User: The target is a DUF6894 family protein from Pararhizobium haloflavum: MPIYYFDTIEDTELFPDDEGVELQHADEAEAMARHALADLIRERLLDNHLGSLVIEIRDEQDEPLARFVLTSARVGFNRT

The starting nanobody, numbered sequentially like the target, is: EVQLVESGGGLVQPGGSLRLSCAASGSISRIIYMAWYRQAPGKGRELVAGISSSGETYYADSVKGRFTISRDNAKNTLYLQMNSLRPEDTAVYYCAFLLFRGSGLTFSLYWGQGTLVTVSS

A model of the two together, with the target as the first chain:
């Protein structure tokens, strides 16, 4: 069964995945990355933390398969 | 370490119902996603139903309208209510939990041992 690795980057801090996850298809790996991002962004927004979240999926040959990027920012408009 | 224990499988007639449970124990970190998979003899493991940490659900087309996934976050327990069972639903059913590791942002997938569901007249 294939192994997929999920590296997470929050702003500039890298969290490399040395363990991996056994999954049958790349589609399952992409779905898991989306679930992890959704969970993280919910927590970050509620904690008033804006920035970037990236999850990169690699295969067993260290070849990148997909990269999910999410950025958040507050844009304010002044009133006089 | 995390252990997942399924229960509730058994032999049932077509049209019958079963309720599967999956209890998680051990050092349960933050749960991202919980799911039920099944594996019929001679086939690969397939996703049956999933539920996110915020409660969004997914179902395979073959079980929509018949199966309901739910959870009890306080007990770290996942459920699958299976109604209108068919012989094609015969399989070993596995639960899986996707968790963040410790305080980091990497994640691990844990599997239960499986529980057999047999639908036969």
């Amino acid at each position: 069964m294939p192994i997929y690795y999920f590296d997470t980057i929050e702003d500039t801090e890298l969290f490399p995945d040395d363990e991996g996850v056994e999954l049958q298809h790349a589609d399952e790996a992409e779905a898991m990355a989306r679930h992890a991002l959704a969970d993280l962004i919910r927590e970050r927004l509620l904690d008033n933390h804006l920035g970037s979240l990236v999850i990169e999926i690699r295969d067993e040959q260290d070849e990148p398969l997909a990269r999910f990027v999410l950025t958040s920012a507050r844009v304010g408009f002044n009133r006089t | 370490e995390v252990q997942l224990v399924e229960s509730g499988g058994g032999l049932v007639q077509p049209g019958g119902s079963l309720r599967l449970s999956c209890a998680a124990s051990g050092s349960i970190s933050r749960i991202i996603y919980m799911a039920w998979y099944r594996q019929a003899p001679g086939k690969g493991r397939e996703l049956v139903a999933g539920i996110s940490s915020s409660g969004e659900t997914y179902y395979a087309d073959s079980v929509k309208g018949r199966f309901t996934i739910s959870r009890d976050n306080a007990k770290n327990t996942l459920y699958l209510q299976m109604n209108s069972l068919r012989p094609e639903d015969t399989a070993v059913y596995y639960c899986a939990f996707l968790l963040f590791r410790g305080s980091g942002l990497t994640f691990s997938l844990y599997w239960g041992q499986g529980t057999l569901v047999t639908v036969s007249s």

Advisor: All structures and binding changes here are computational predictions, not measurements.

User: Do Y33S and F107Y make the nanobody stick better?

Advisor: No, predicted binding is far worse. Originally, binder Tyr33 rests against target His35, and Phe107 against target Phe6 and Ala36. The variant cannot be placed reliably, so neither substitution can be singled out.

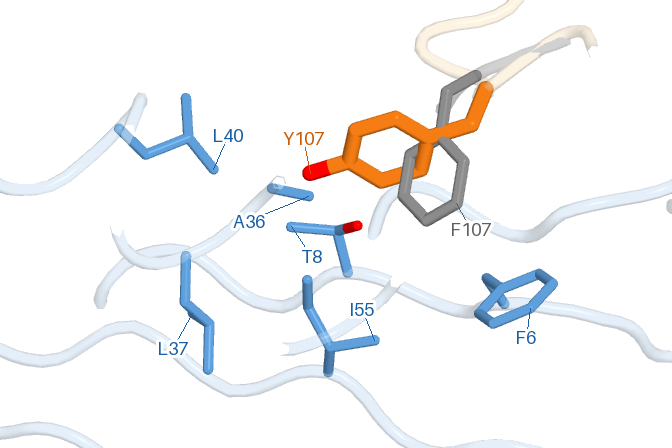
F107Y overlaid on the earlier pose near target Phe6 and Ala36, with the old side chain gray, the new orange and target residues blue. These views use one predicted model apiece and draw its polar contacts as dashes; the description keeps to bonds found in a majority of the models.

User: With Y33V and F100W, is the binder stronger or weaker?

Advisor: Much weaker, by prediction. The original rings meet target His35 and Leu40 respectively, but the variant has no dependable pose to compare. The starting design remains the running best.

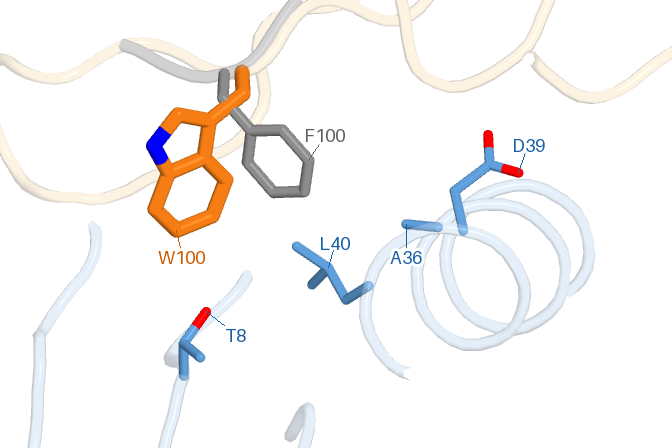
F100W near target Ala36, Asp39 and Leu40.

User: Do I28V and T57L help or hurt?

Advisor: They help predicted binding, and both enter the running best. Neither position, in CDR1 and CDR2, consistently touches the target before or after. Binder Arg30 loses salt bridges to target Asp39 and Glu43 but escapes the like charge of target Arg44, a trade that does not clearly explain the gain.

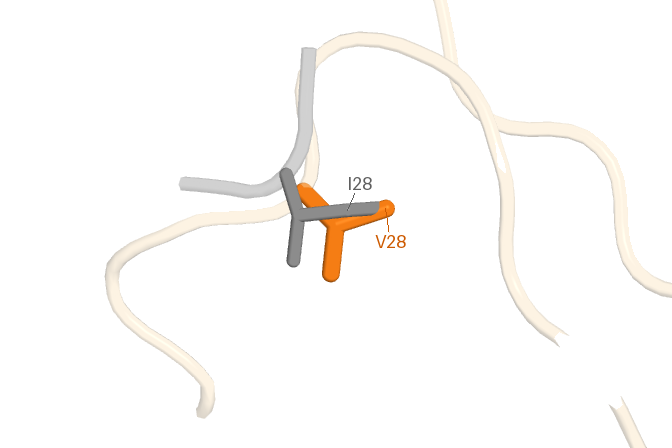
I28V, with no target residue nearby.

User: How does predicted affinity change with R101H?

Advisor: Predicted affinity falls sharply. Arg101 in CDR3 forms a salt bridge with target Glu19, whereas the shorter, mostly neutral histidine finds no steady partner. The pose shifts, and binder Ser53 loses its hydrogen bond to target Asp39, suggesting that the charge pair helps position the nanobody.

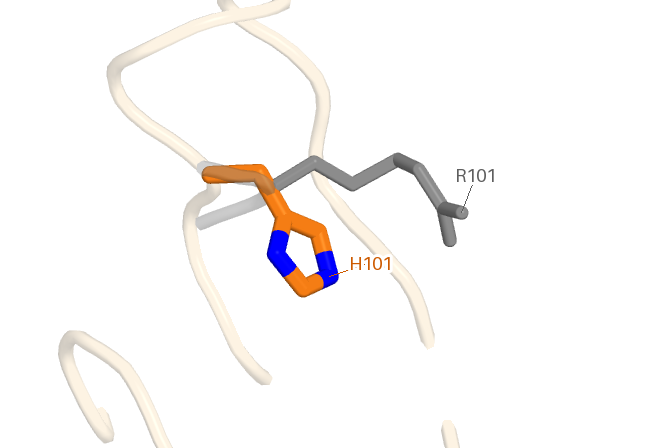
R101H, with the old binder overlaid on the new pose and no target residue nearby.

User: Would Y33R, S53R and F107M be a step backward?

Advisor: Yes, modelled binding worsens greatly, and no reliable pose emerges. The substitutions remove two contacting rings and the serine that bonds to target Asp39. Any of them could be responsible.

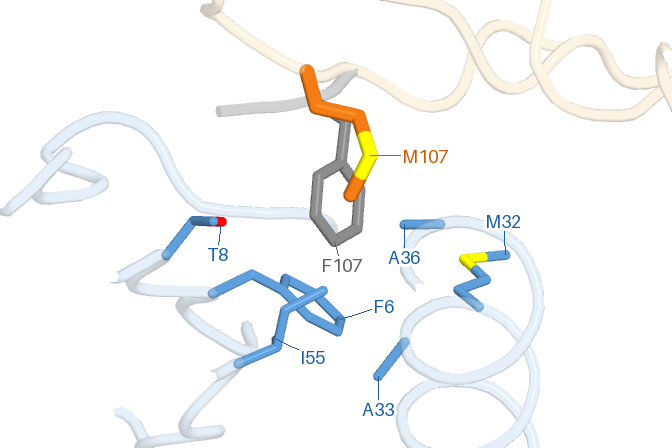
F107M overlaid on the earlier pose near target Phe6, Ala36 and Ile55.

User: Does F100W alone improve binding?

Advisor: Yes, predicted binding improves, and Trp100 joins the running best. Like phenylalanine, it lies against target Ala36 and Leu40, but its ring NH can also donate a hydrogen bond, and one forms with target Asp39. That probably explains the gain and points to Y33V as the liability in round two.

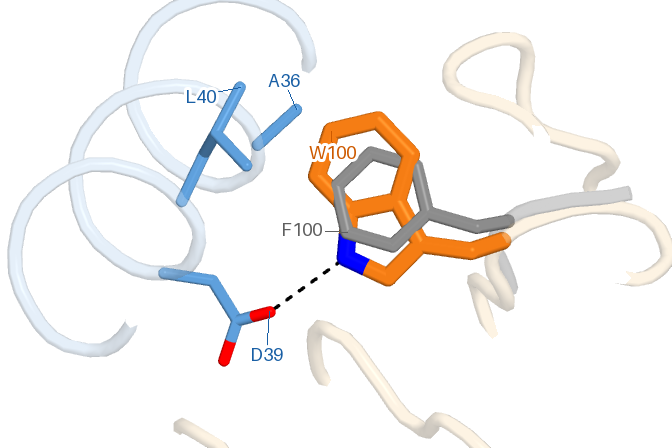
F100W beside target Ala36, Asp39 and Leu40.

User: Would you call the binder stronger or weaker with G102D?

Advisor: Neither; predicted binding is comparable. This CDR3 position makes no lasting target contact as glycine or aspartate, and the running best keeps glycine.

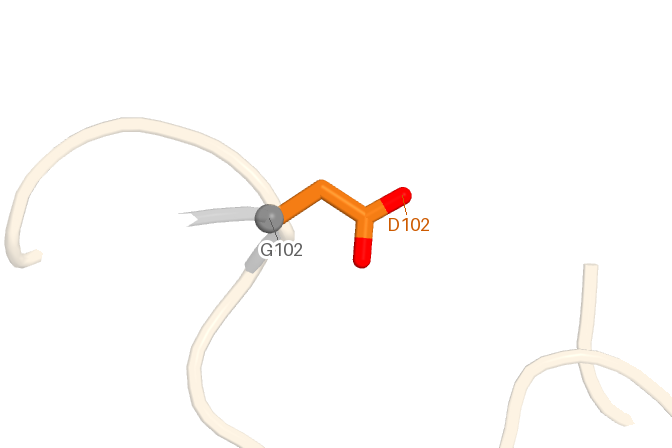
G102D, with no target residue nearby.

User: Do W100K, T106L and L109I help or hurt?

Advisor: They hurt predicted binding badly. Binder positions 106 and 109 keep their partners, but Lys100 retains only target Leu40, giving up Ala36 and the Asp39 hydrogen bond. Binder Leu105 also loses its backbone hydrogen bond to target Thr8. Removing tryptophan is a plausible cause, though this round does not isolate it.

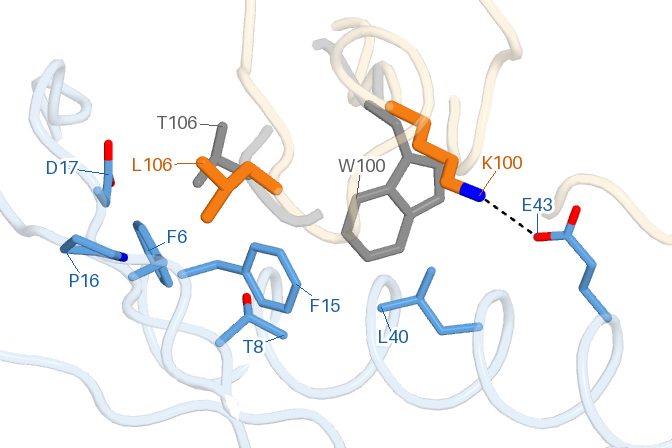
T106L and W100K near target Phe15, Asp17 and Leu40.

User: What happens to predicted affinity with L105Q?

Advisor: Predicted affinity drops steeply, leaving no trustworthy pose. Leu105 in CDR3 nestles among target Thr8, Glu10, Phe15 and Leu40. Polar glutamine probably suits that partly hydrophobic site poorly.

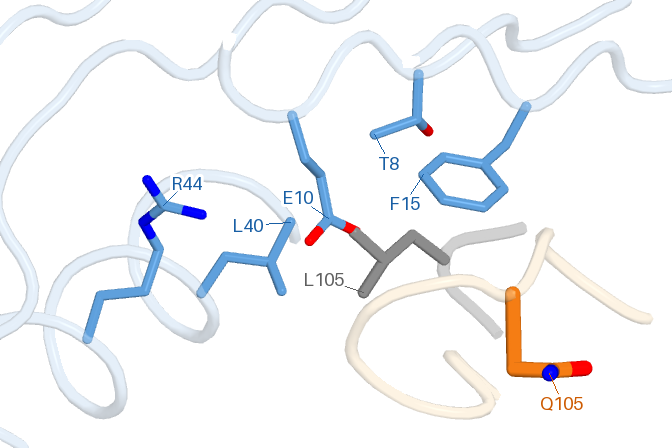
L105Q among target Thr8, Glu10, Phe15 and Leu40.

User: Would L98F with R101H set the binder back?

Advisor: Yes, computed binding worsens. Binder position 98 touches target Met32 either way, while His101 forfeits arginine's salt bridges to target Asp17 and Glu19. Given round four, the lost charge is the likelier cause.

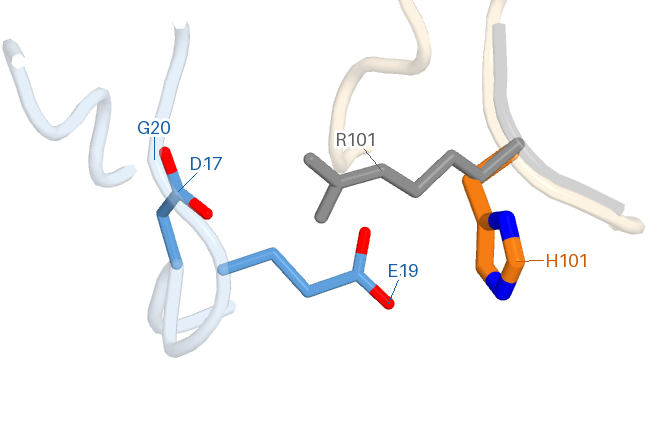
R101H near target Asp17 and Glu19.

User: Do E56S, L99K and G102D make it stick better?

Advisor: Yes, predicted binding improves, and all three enter the running best. None of these positions steadily touches the target before or after, and binder Ser54 loses contact with target Arg42. The contacts leave the gain unexplained.

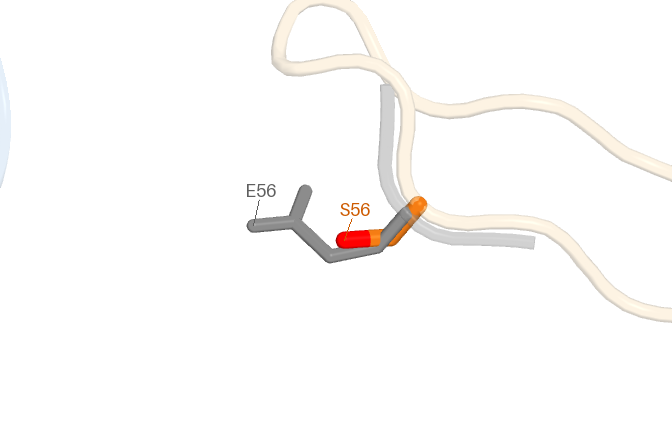
E56S, with no target residue nearby.

User: Stronger or weaker with Y33I, L105V and F107V?

Advisor: Far weaker in the model. Binder Ile33 keeps target His35 and adds Met32, but Val105 no longer reaches target Glu10 or Leu40, and Val107 loses target Ala36. The valines may be too small, though the three effects cannot be separated.

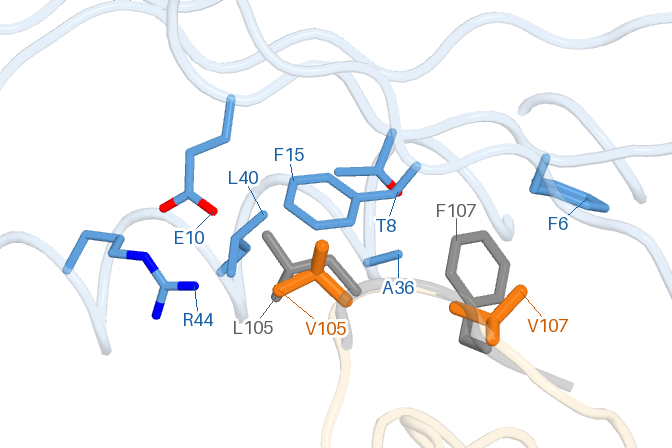
L105V and F107V near target Phe6, Phe15, Ala36 and Leu40.

User: Do I32Y, R101S and G104L help or hurt?

Advisor: They hurt greatly, by prediction. Binder Tyr32 keeps isoleucine's contacts with target His35 and Ala36 and hydrogen-bonds to Asp39, while position 104 still only grazes target Phe15. Ser101, however, loses both salt bridges, and the pose shifts. This echoes round four, although the bulkier newcomers may contribute.

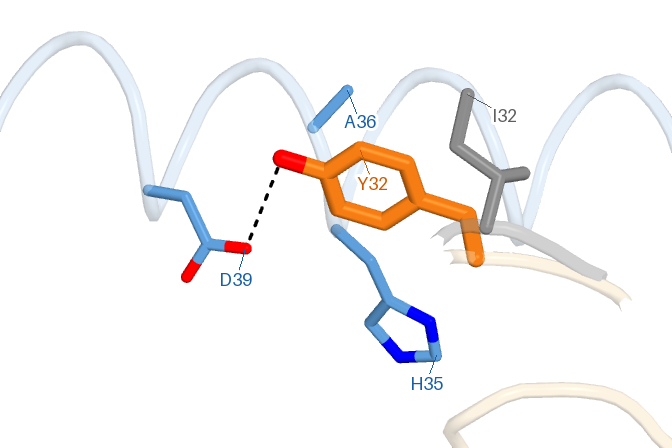
I32Y near target His35, Ala36 and Asp39, with the old binder overlaid on the new pose.

User: Describe the change in predicted affinity from L105F.

Advisor: Predicted affinity falls. Phenylalanine preserves the backbone bond to target Thr8 and the contacts with Phe15 and Leu40, but exchanges Glu10 for Arg44. Shape therefore seems to matter here alongside hydrophobicity.

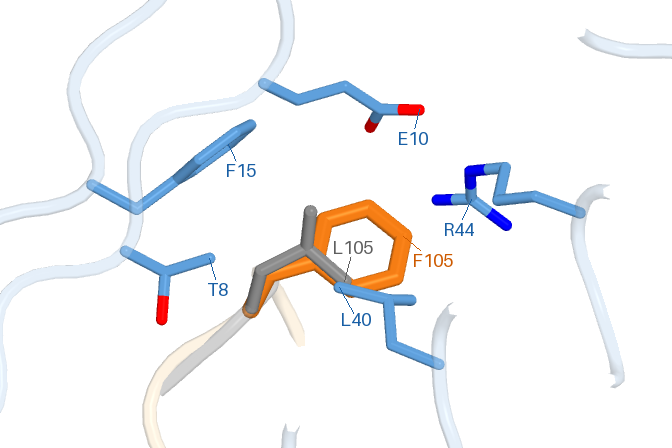
L105F among target Thr8, Glu10, Phe15, Leu40 and Arg44.

User: Would Y33R, S53L and L109I be a step backward?

Advisor: Yes, a large one in predicted binding. The original residues meet target His35, Asp39, and Val21 with Met32, respectively. Leucine lacks serine's hydrogen-bonding hydroxyl, but the variant's pose is too uncertain to establish a cause.

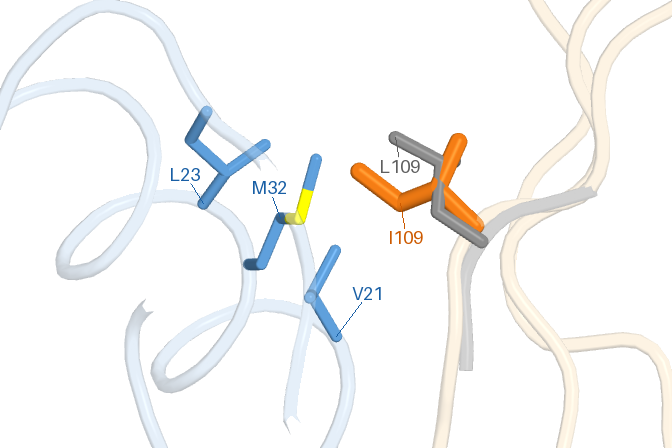
L109I overlaid on the earlier pose near target Val21, Leu23 and Met32.

User: Do R101K and F107L improve binding?

Advisor: No, predicted binding stays roughly level, and the running best is unchanged. Binder Lys101 keeps the salt bridge to target Glu19 but not Asp17, Leu107 still meets target Phe6 and Ala36, and Thr106 loses target Phe15. Preserving charge and hydrophobic bulk appears to be enough.

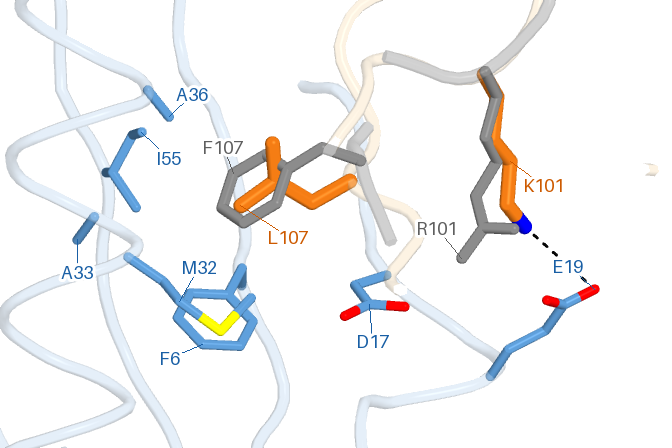
F107L and R101K near target Phe6, Asp17, Glu19 and Ala36.

User: Which design is best overall, and what does this target want?

Advisor: The best carries I28V, E56S, T57L, L99K, F100W and G102D. It has a confidently modelled interface and is predicted to bind far better than the start: EVQLVESGGGLVQPGGSLRLSCAASGSVSRIIYMAWYRQAPGKGRELVAGISSSGSLYYADSVKGRFTISRDNAKNTLYLQMNSLRPEDTAVYYCAFLKWRDSGLTFSLYWGQGTLVTVSS

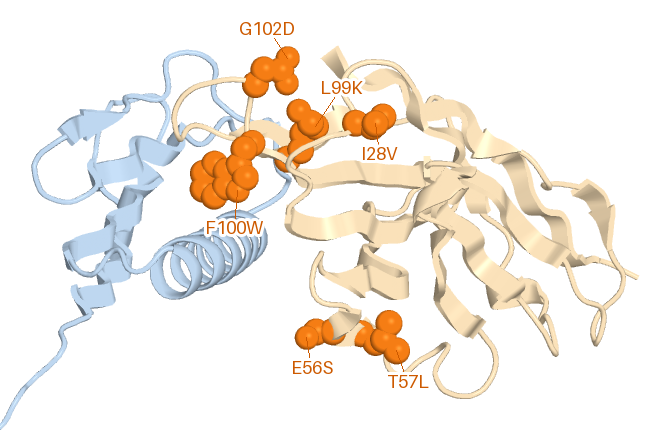
The final complex, with the target pale blue, the binder pale orange and substituted side chains as orange spheres.

The predictions favor a largely hydrophobic CDR3 contact surface with well-placed polar groups. At binder position 100 they prefer tryptophan, which covers Ala36 and Leu40 on a target helix while hydrogen-bonding to Asp39. Position 101 wants a positive charge facing the target's acidic loop, especially Glu19. Position 105 prefers leucine to glutamine or phenylalanine. Position 107 suits a sizeable hydrophobe, phenylalanine or apparently leucine, against target Phe6 and Ala36.

Around these, binder Ile32 and Tyr33 meet target His35, Ser53 bonds to target Asp39, and Leu98 and Leu109 cover target Met32. Keeping Tyr33 and Ser53 looks prudent, although their replacements always come with other substitutions. The predictions argue against neutralizing position 101, making 105 polar or shrinking 105 and 107 together. Positions outside the interface can also bring predicted gains, for reasons the contacts do not reveal.